The target was an MTH865-like family protein.

Target sequence: MSTEAELREEFITAFEDAEYPVTGQMDLVPALPKGPRTKFEAGGVSFSVMELASKLGSHADFPYEDVESLVDDIMDALREEDEI

Starting minibinder sequence (82 residues): MSKREFVREVKKEIIEAGKRNAHLRKHGFTLEQAREFLDEFIEVKPSPEAFIVFAGDLYIKAASEEVKQEVLDRAEEFLLAQ

In silico complex, binder last:
């Protein structure tokens, strides 16, 4: 596992430029450098954005008004799915 | 419940999930975009529950009725393959 701190920072960097409020997963994917093929890596762990979308789907509380709230829930979803 | 009946109910849930956020809609996704997003998402083998959330958002943000129908057609294909 990458350290949670490194991964959290990577997610904030990736999603801070999304258009807020983020009302659903389709507001996030097009904003990313490689769109639906975007990957996140830290500490030997790698996730595609679509893997994140799948895991977040059961834990999401859209709309999100800011990047920190969104990333908190992404991190919670990863922890609940034992990915980190 | 039969597999076909299940698929029909999930398609209804996709539509209803999209409607819950209709007042927040910001995008008009083309057919090509929707196909790419669905291809990439199905590749990670989401649960039906995760698929409903993803597809519902794509459904309501689709640029046209043709794209909305594509989302429903792809949902049927995915669910029948489960």
């Amino acid at each position: 596992m990458s350290t949670e701190a490194e991964l959290r920072e990577e997610f904030i960097t990736a999603f801070e430029d999304a258009e807020y409020p983020v009302t659903g997963q389709m507001d996030l994917v097009p904003a990313l450098p490689k769109g639906p093929r975007t990957k996140f890596e830290a500490g030997g762990v790698s996730f595609s954005v679509m893997e994140l979308a799948s895991k977040l789907g059961s834990h999401a509380d859209f709309p999100y008004e800011d990047v920190e709230s969104l990333v908190d829930d992404i991190m919670d979803a990863l922890r609940e799915e034992d990915e980190i | 419940m039969s597999k076909r009946e299940f698929v029909r109910e999930v398609k209804k849930e996709i539509i209803e999930a999209g409607k819950r956020n209709a007042h927040l809609r910001k995008h008009g996704f083309t057919l090509e975009q929707a196909r790419e997003f669905l291809d990439e998402f199905i590749e990670v083998k989401p649960s039906p529950e995760a698929f409903i959330v993803f597809a519902g958002d794509l459904y309501i943000k689709a640029a046209s009725e043709e794209v909305k129908q594509e989302v429903l057609d792809r949902a049927e294909e995915f669910l029948l393959a489960q």

All structures and binding outcomes described here were computed from modeled complexes, and none was measured.

## Mutant 1: F41M

Predicted binding to the target under F41M was impaired. In helix 2 of the binder, F41 packed against target M50, A53 and S54, and methionine reached the same residues, although binder K26 no longer rested against target E19. The rigid aromatic ring may have filled this helical patch better than a flexible chain. The starting design remained the incumbent.

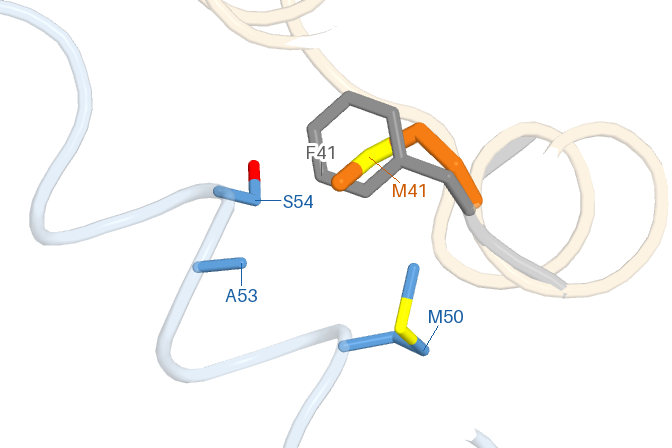
F41M is shown with target M50, A53 and S54, with the old side chain in gray, the new one in orange and target residues in blue. Here and below, any dashes link polar atoms that lie close in one sampled model; the text counts only contacts that most of the models share.

## Mutant 2: F37L

As a result of F37L, predicted affinity toward the target rose. F37, in helix 2, had contacted target M26, V29, P30 and P36, whereas leucine retained only P36. The contacts did not explain the gain, although a smaller hydrophobic residue may have been easier to accommodate. F37L was carried forward.

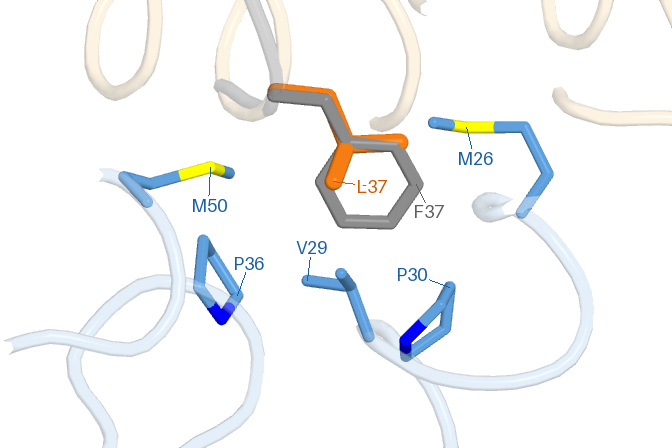
F37L is shown with target M26, V29, P30, P36 and M50.

## Mutant 3: E49Q

E49Q, applied to the incumbent, yielded a binder predicted to be about equivalent. Neither glutamate nor glutamine at this helix 3 position made a persistent target contact, which probably explains why the charge mattered little. The mutation was not retained.

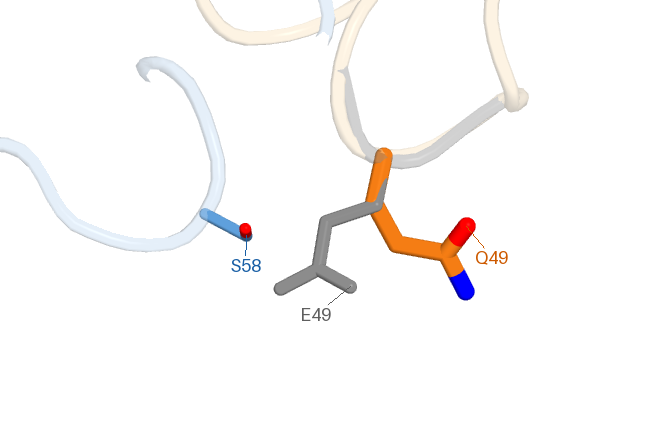
E49Q is shown with target S58.

## Mutant 4: D57E

Modeled binding under D57E was severely impaired. D57, in helix 3, lay against target G24 and M26 and hydrogen-bonded to the backbone of Q25 and M26. Glutamate kept these interactions and added packing on target Q25, while binder E40 gained packing on target R37. However, the longer side chain placed its carboxylate near target D27, and repulsion between the like charges plausibly outweighed the additions. D57 was kept.

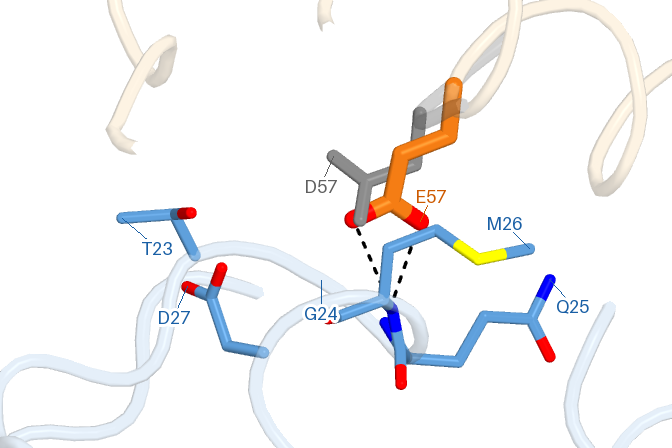
D57E is shown with target T23, G24, Q25, M26 and D27.

## Mutant 5: L24N

With L24N, predicted affinity was neither appreciably gained nor lost. The binder loop residue L24 had packed against target T23 and P63, whereas asparagine only grazed target P30. The leucine contacts therefore appeared to contribute little, and the incumbent was unchanged.

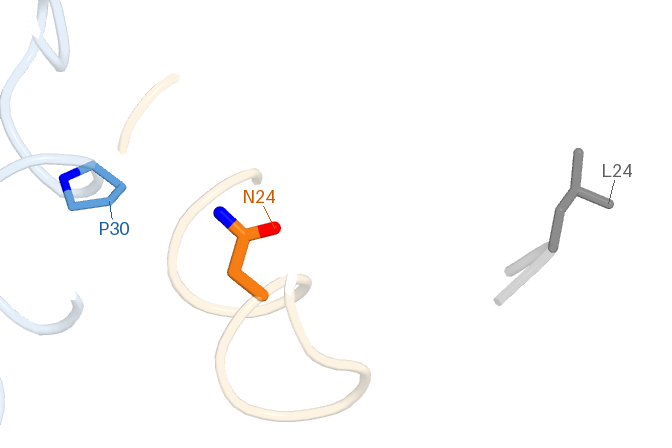
L24N is shown with target P30, with the old binder superimposed on the new pose.

## Mutant 6: E40D

E40D yielded a binder predicted to be looser than the incumbent. From helix 2, E40 packed against target P36 and M50 and formed a salt bridge with target R37. Aspartate kept only the M50 contact, and binder E36 also lost its packing on target P36. Since the charge was conserved, the shorter reach was the likely cause. E40 was kept.

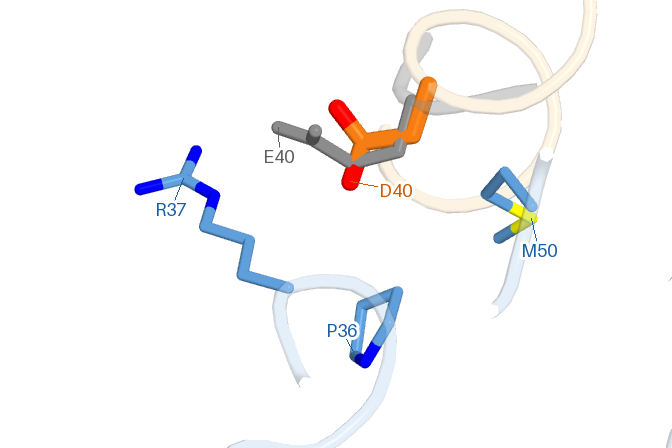
E40D is shown with target P36, R37 and M50.

## Mutant 7: L37Y/D57V

Predicted binding under L37Y/D57V was greatly impaired, and the mutant could not be placed reliably on the target. In the incumbent, L37 touched target P36, and D57 bonded to the backbone of target Q25 and M26. A valine side chain cannot form such bonds, and tyrosine may have crowded position 37, but their effects could not be separated. Neither mutation was retained.

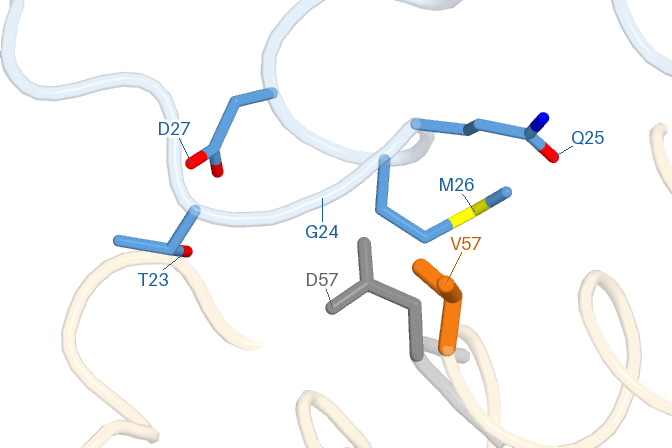
D57V is shown with target T23 through D27, with the mutant superimposed on the earlier design's pose.

## Mutant 8: L58V

As a result of L58V, computed affinity fell. Both leucine and valine at this helix 3 position contacted target M26, and binder L37 gained a contact with the same methionine. No lost contact accounted for the decline, although the shorter, β-branched valine may have packed less closely or suited the helix less well. L58 was kept.

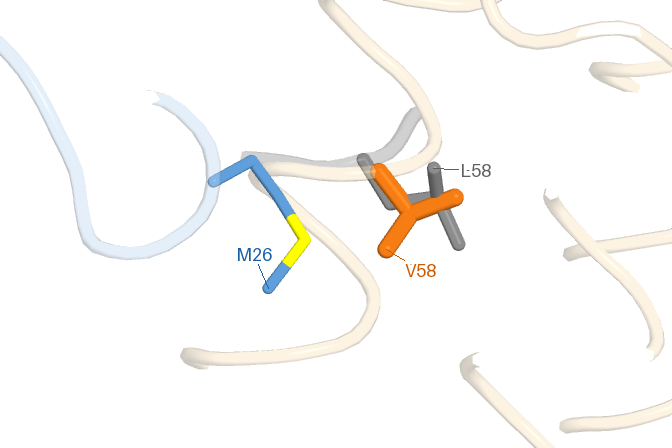
L58V is shown with target M26.

## Mutant 9: I14M/Q33E

I14M/Q33E, applied to the incumbent, yielded a binder predicted to be tighter. Neither position 14 in helix 1 nor position 33 in helix 2 engaged the target consistently, before or after mutation. Elsewhere, binder E36 gained a salt bridge with target R37, and binder E40 gained packing against that arginine. The benefit thus seemed indirect and could not be assigned to either mutation alone. Both were carried forward alongside F37L.

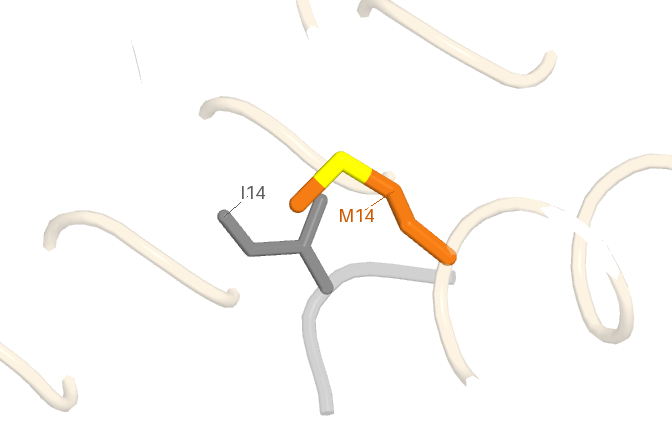
I14M is shown with no target residue near enough to be drawn.

## Mutant 10: F29M/K61L

Binding under F29M/K61L was predicted to be much weaker, and no well-defined complex was obtained. The binder loop residue F29 had packed against target M26, while K61 in helix 3 made a hydrogen bond to target T23 and a salt bridge with target D27. Leucine can supply neither polar interaction, which offered a likely explanation, although F29M may also have contributed. Both mutations were discarded.

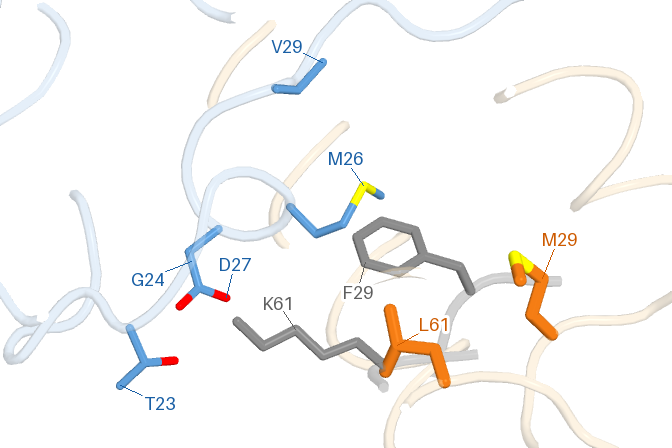
F29M/K61L is shown with target T23, G24, M26, D27 and V29.

## Mutant 11: H27K

H27K left predicted affinity essentially unchanged. The binder's loop histidine made only marginal contact with target P30, and lysine found no stable partner. Binder L24 lost its packing on target T23, and binder E36 lost its salt bridge with target R37, suggesting that neither interaction was essential here. The incumbent stood.

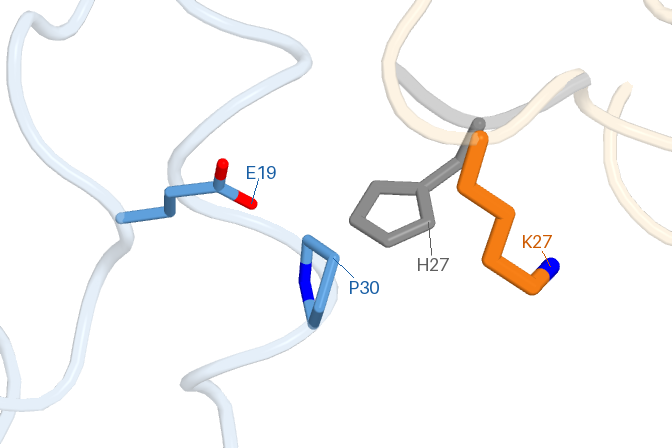
H27K is shown with target E19 and P30.

## Mutant 12: K61T

K61T yielded a binder predicted to be far looser, with no reliable binding mode. Threonine is short and uncharged, so it presumably could not replace the bonds from lysine to target T23 and D27. This single mutation indicated that replacing K61 could by itself cause a loss like that seen with F29M/K61L. K61 was kept.

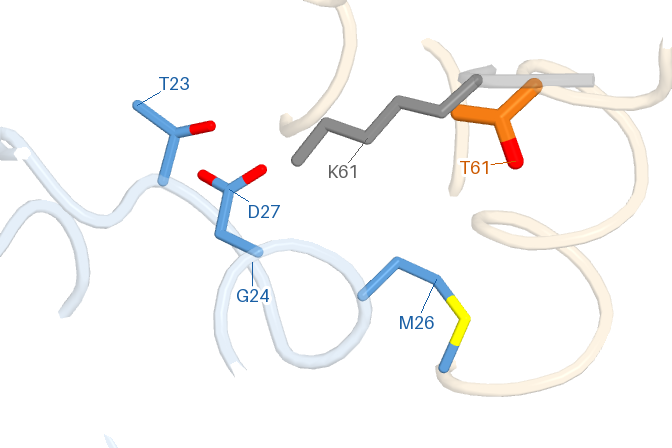
K61T is shown with target T23, G24, M26 and D27.

## Mutant 13: P46T

Modeled binding under P46T was strongly impaired, and the placement of the binder became uncertain. P46, in the loop between helices 2 and 3, only brushed target S54, so direct contact did not explain the result. Proline restricts the backbone and may have held the two helices in a suitable arrangement. The mutation was discarded.

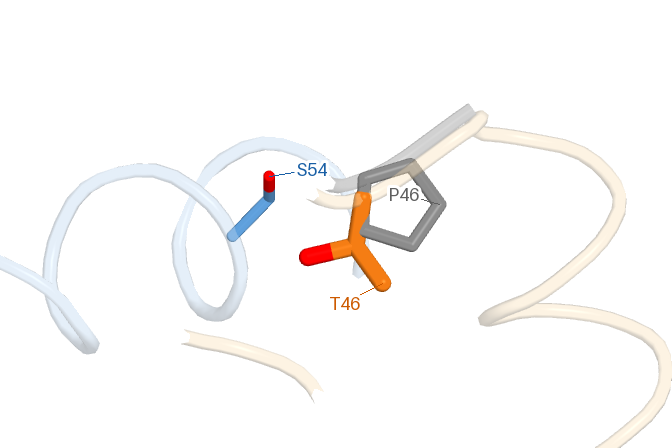
P46T is shown with target S54, with the mutant superimposed on the earlier design's pose.

## Mutant 14: E36D/D57N

As a result of E36D/D57N, predicted affinity fell sharply, and no dependable pose emerged. Binder E36, in helix 2, had packed against target P36 and paired with target R37, while binder D57 bonded to the backbone of target Q25 and M26. Aspartate shortens the reach at position 36, and asparagine removes the charge that strengthens hydrogen bonds to backbone amides. Either change could have been responsible, and neither was retained.

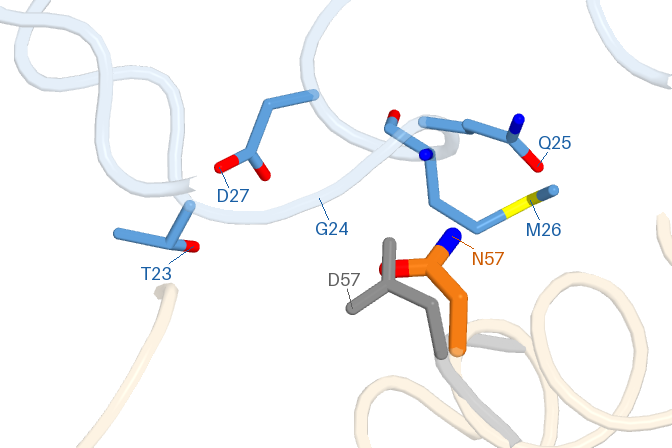
D57N is shown with target T23 through D27, with the mutant superimposed on the earlier design's pose.

## Mutant 15: F54W

F54W, applied to the incumbent, yielded a binder predicted to be far tighter. In helix 3, F54 had contacted target M26, M50 and A53, and tryptophan retained the methionines but not A53. Its broader ring may have packed more fully against their flexible, sulfur-containing side chains.

Contacts also shifted in the binder's loop. R25 gained packing and a salt bridge with target E19 and a hydrogen bond to the backbone of target P21. Binder K26 gave up its bonds to the backbone of target E19 and P21 and its packing on target D27. This exchange may also have contributed, and F54W was carried forward.

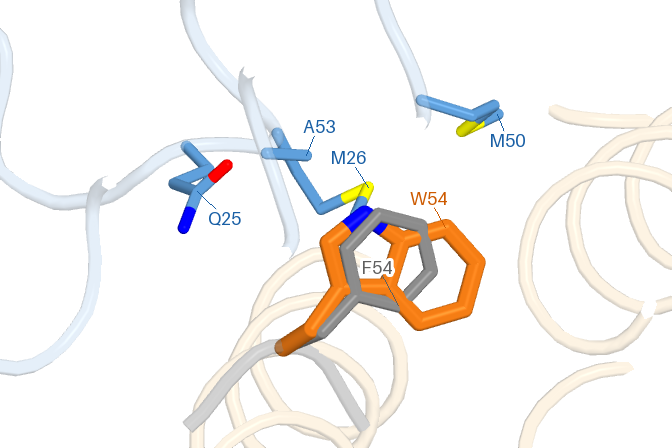
F54W is shown with target Q25, M26, M50 and A53.

## Mutant 16: R25K

Predicted binding under R25K was approximately preserved. Lysine at this loop position kept the packing and salt bridge with target E19, but lacked arginine's salt bridge with target D27 and its bond to the backbone of target P21. A positive charge near E19 appeared to be sufficient. The incumbent kept R25.

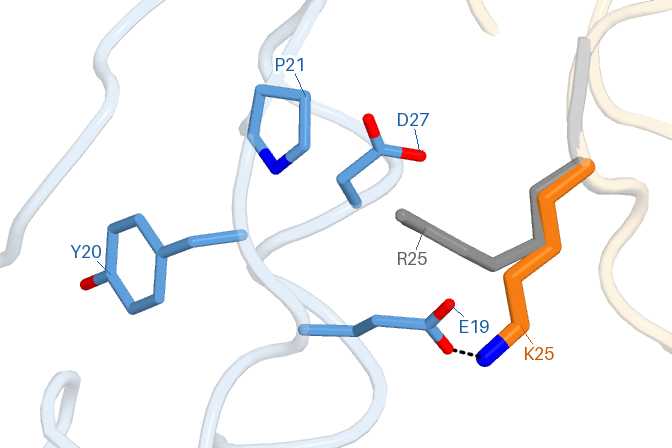
R25K is shown with target E19, Y20, P21 and D27.

## Mutant 17: A50I

With A50I, much of the predicted affinity was lost. Binder A50, in helix 3, had rested against target S54, whereas the mutant adopted a different pose in which isoleucine met target M50. The branched side chain was probably too bulky for the close approach that alanine allowed. A50 was kept.

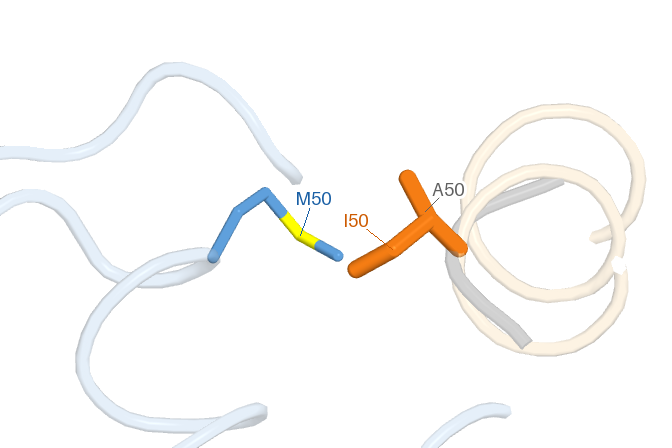
A50I is shown with target M50, with the old binder superimposed on the new pose.

## Mutant 18: P46S/D57T

P46S/D57T yielded a binder predicted to be much looser, whose position on the target was unresolved. It lacked both the loop proline near target S54 and the aspartate that bonded to the backbone of target Q25 and M26. Each position had been sensitive to a different single mutation, so altered loop geometry, lost hydrogen bonds or both could have been responsible. Neither mutation was retained.

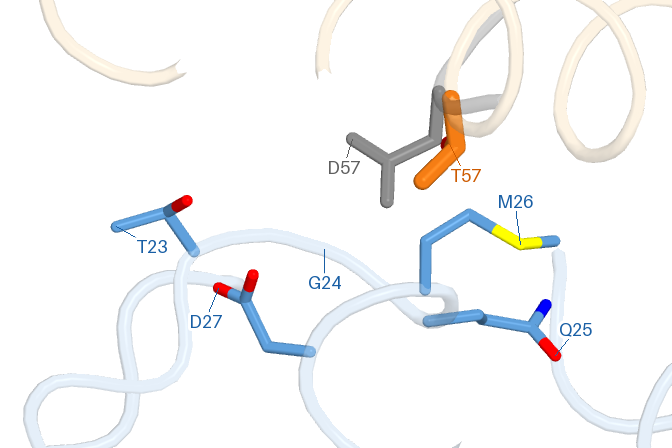
D57T is shown with target T23 through D27, with the mutant superimposed on the earlier design's pose.

## Final design and target preferences

The best design carried I14M/Q33E/F37L/F54W. It was predicted to bind far better than the starting design, and its interface was modeled with confidence.

Final sequence: MSKREFVREVKKEMIEAGKRNAHLRKHGFTLEEARELLDEFIEVKPSPEAFIVWAGDLYIKAASEEVKQEVLDRAEEFLLAQ

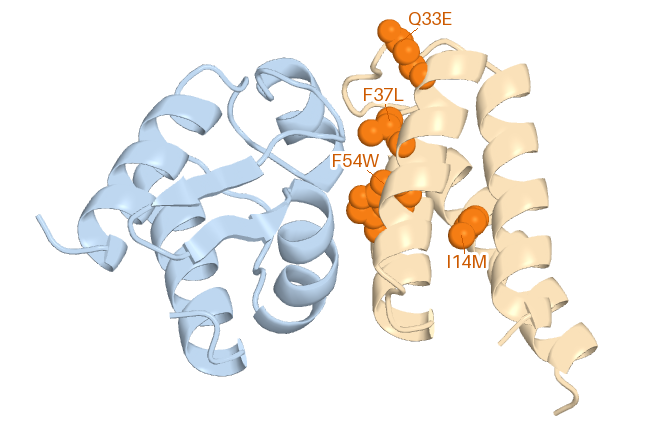
The whole final complex is shown with the target in pale blue, the binder in pale orange and the side chains that differ from the start as orange spheres.

The predictions favored a closely fitted hydrophobic surface over target M26, V29, M50, A53 and S54. On the binder, tryptophan was strongly preferred to phenylalanine at position 54, and F41 and L58 outperformed methionine and valine, respectively. Bulk did not help everywhere, since leucine surpassed phenylalanine at position 37 and alanine far surpassed isoleucine at position 50.

Around this surface, the predictions favored charged side chains of particular lengths. These were aspartate at binder position 57 for the backbone of target Q25 and M26, lysine at 61 for target T23 and D27, and glutamate at 40 for target R37. Either arginine or lysine at binder position 25 served target E19, and binder positions 24, 27 and 49 tolerated the mutations tested. The changes to avoid, as modeled, were shortening binder E40, replacing binder D57 or K61, bringing a negative charge near target D27, crowding target S54, and removing binder P46, which mattered despite scarcely meeting the target.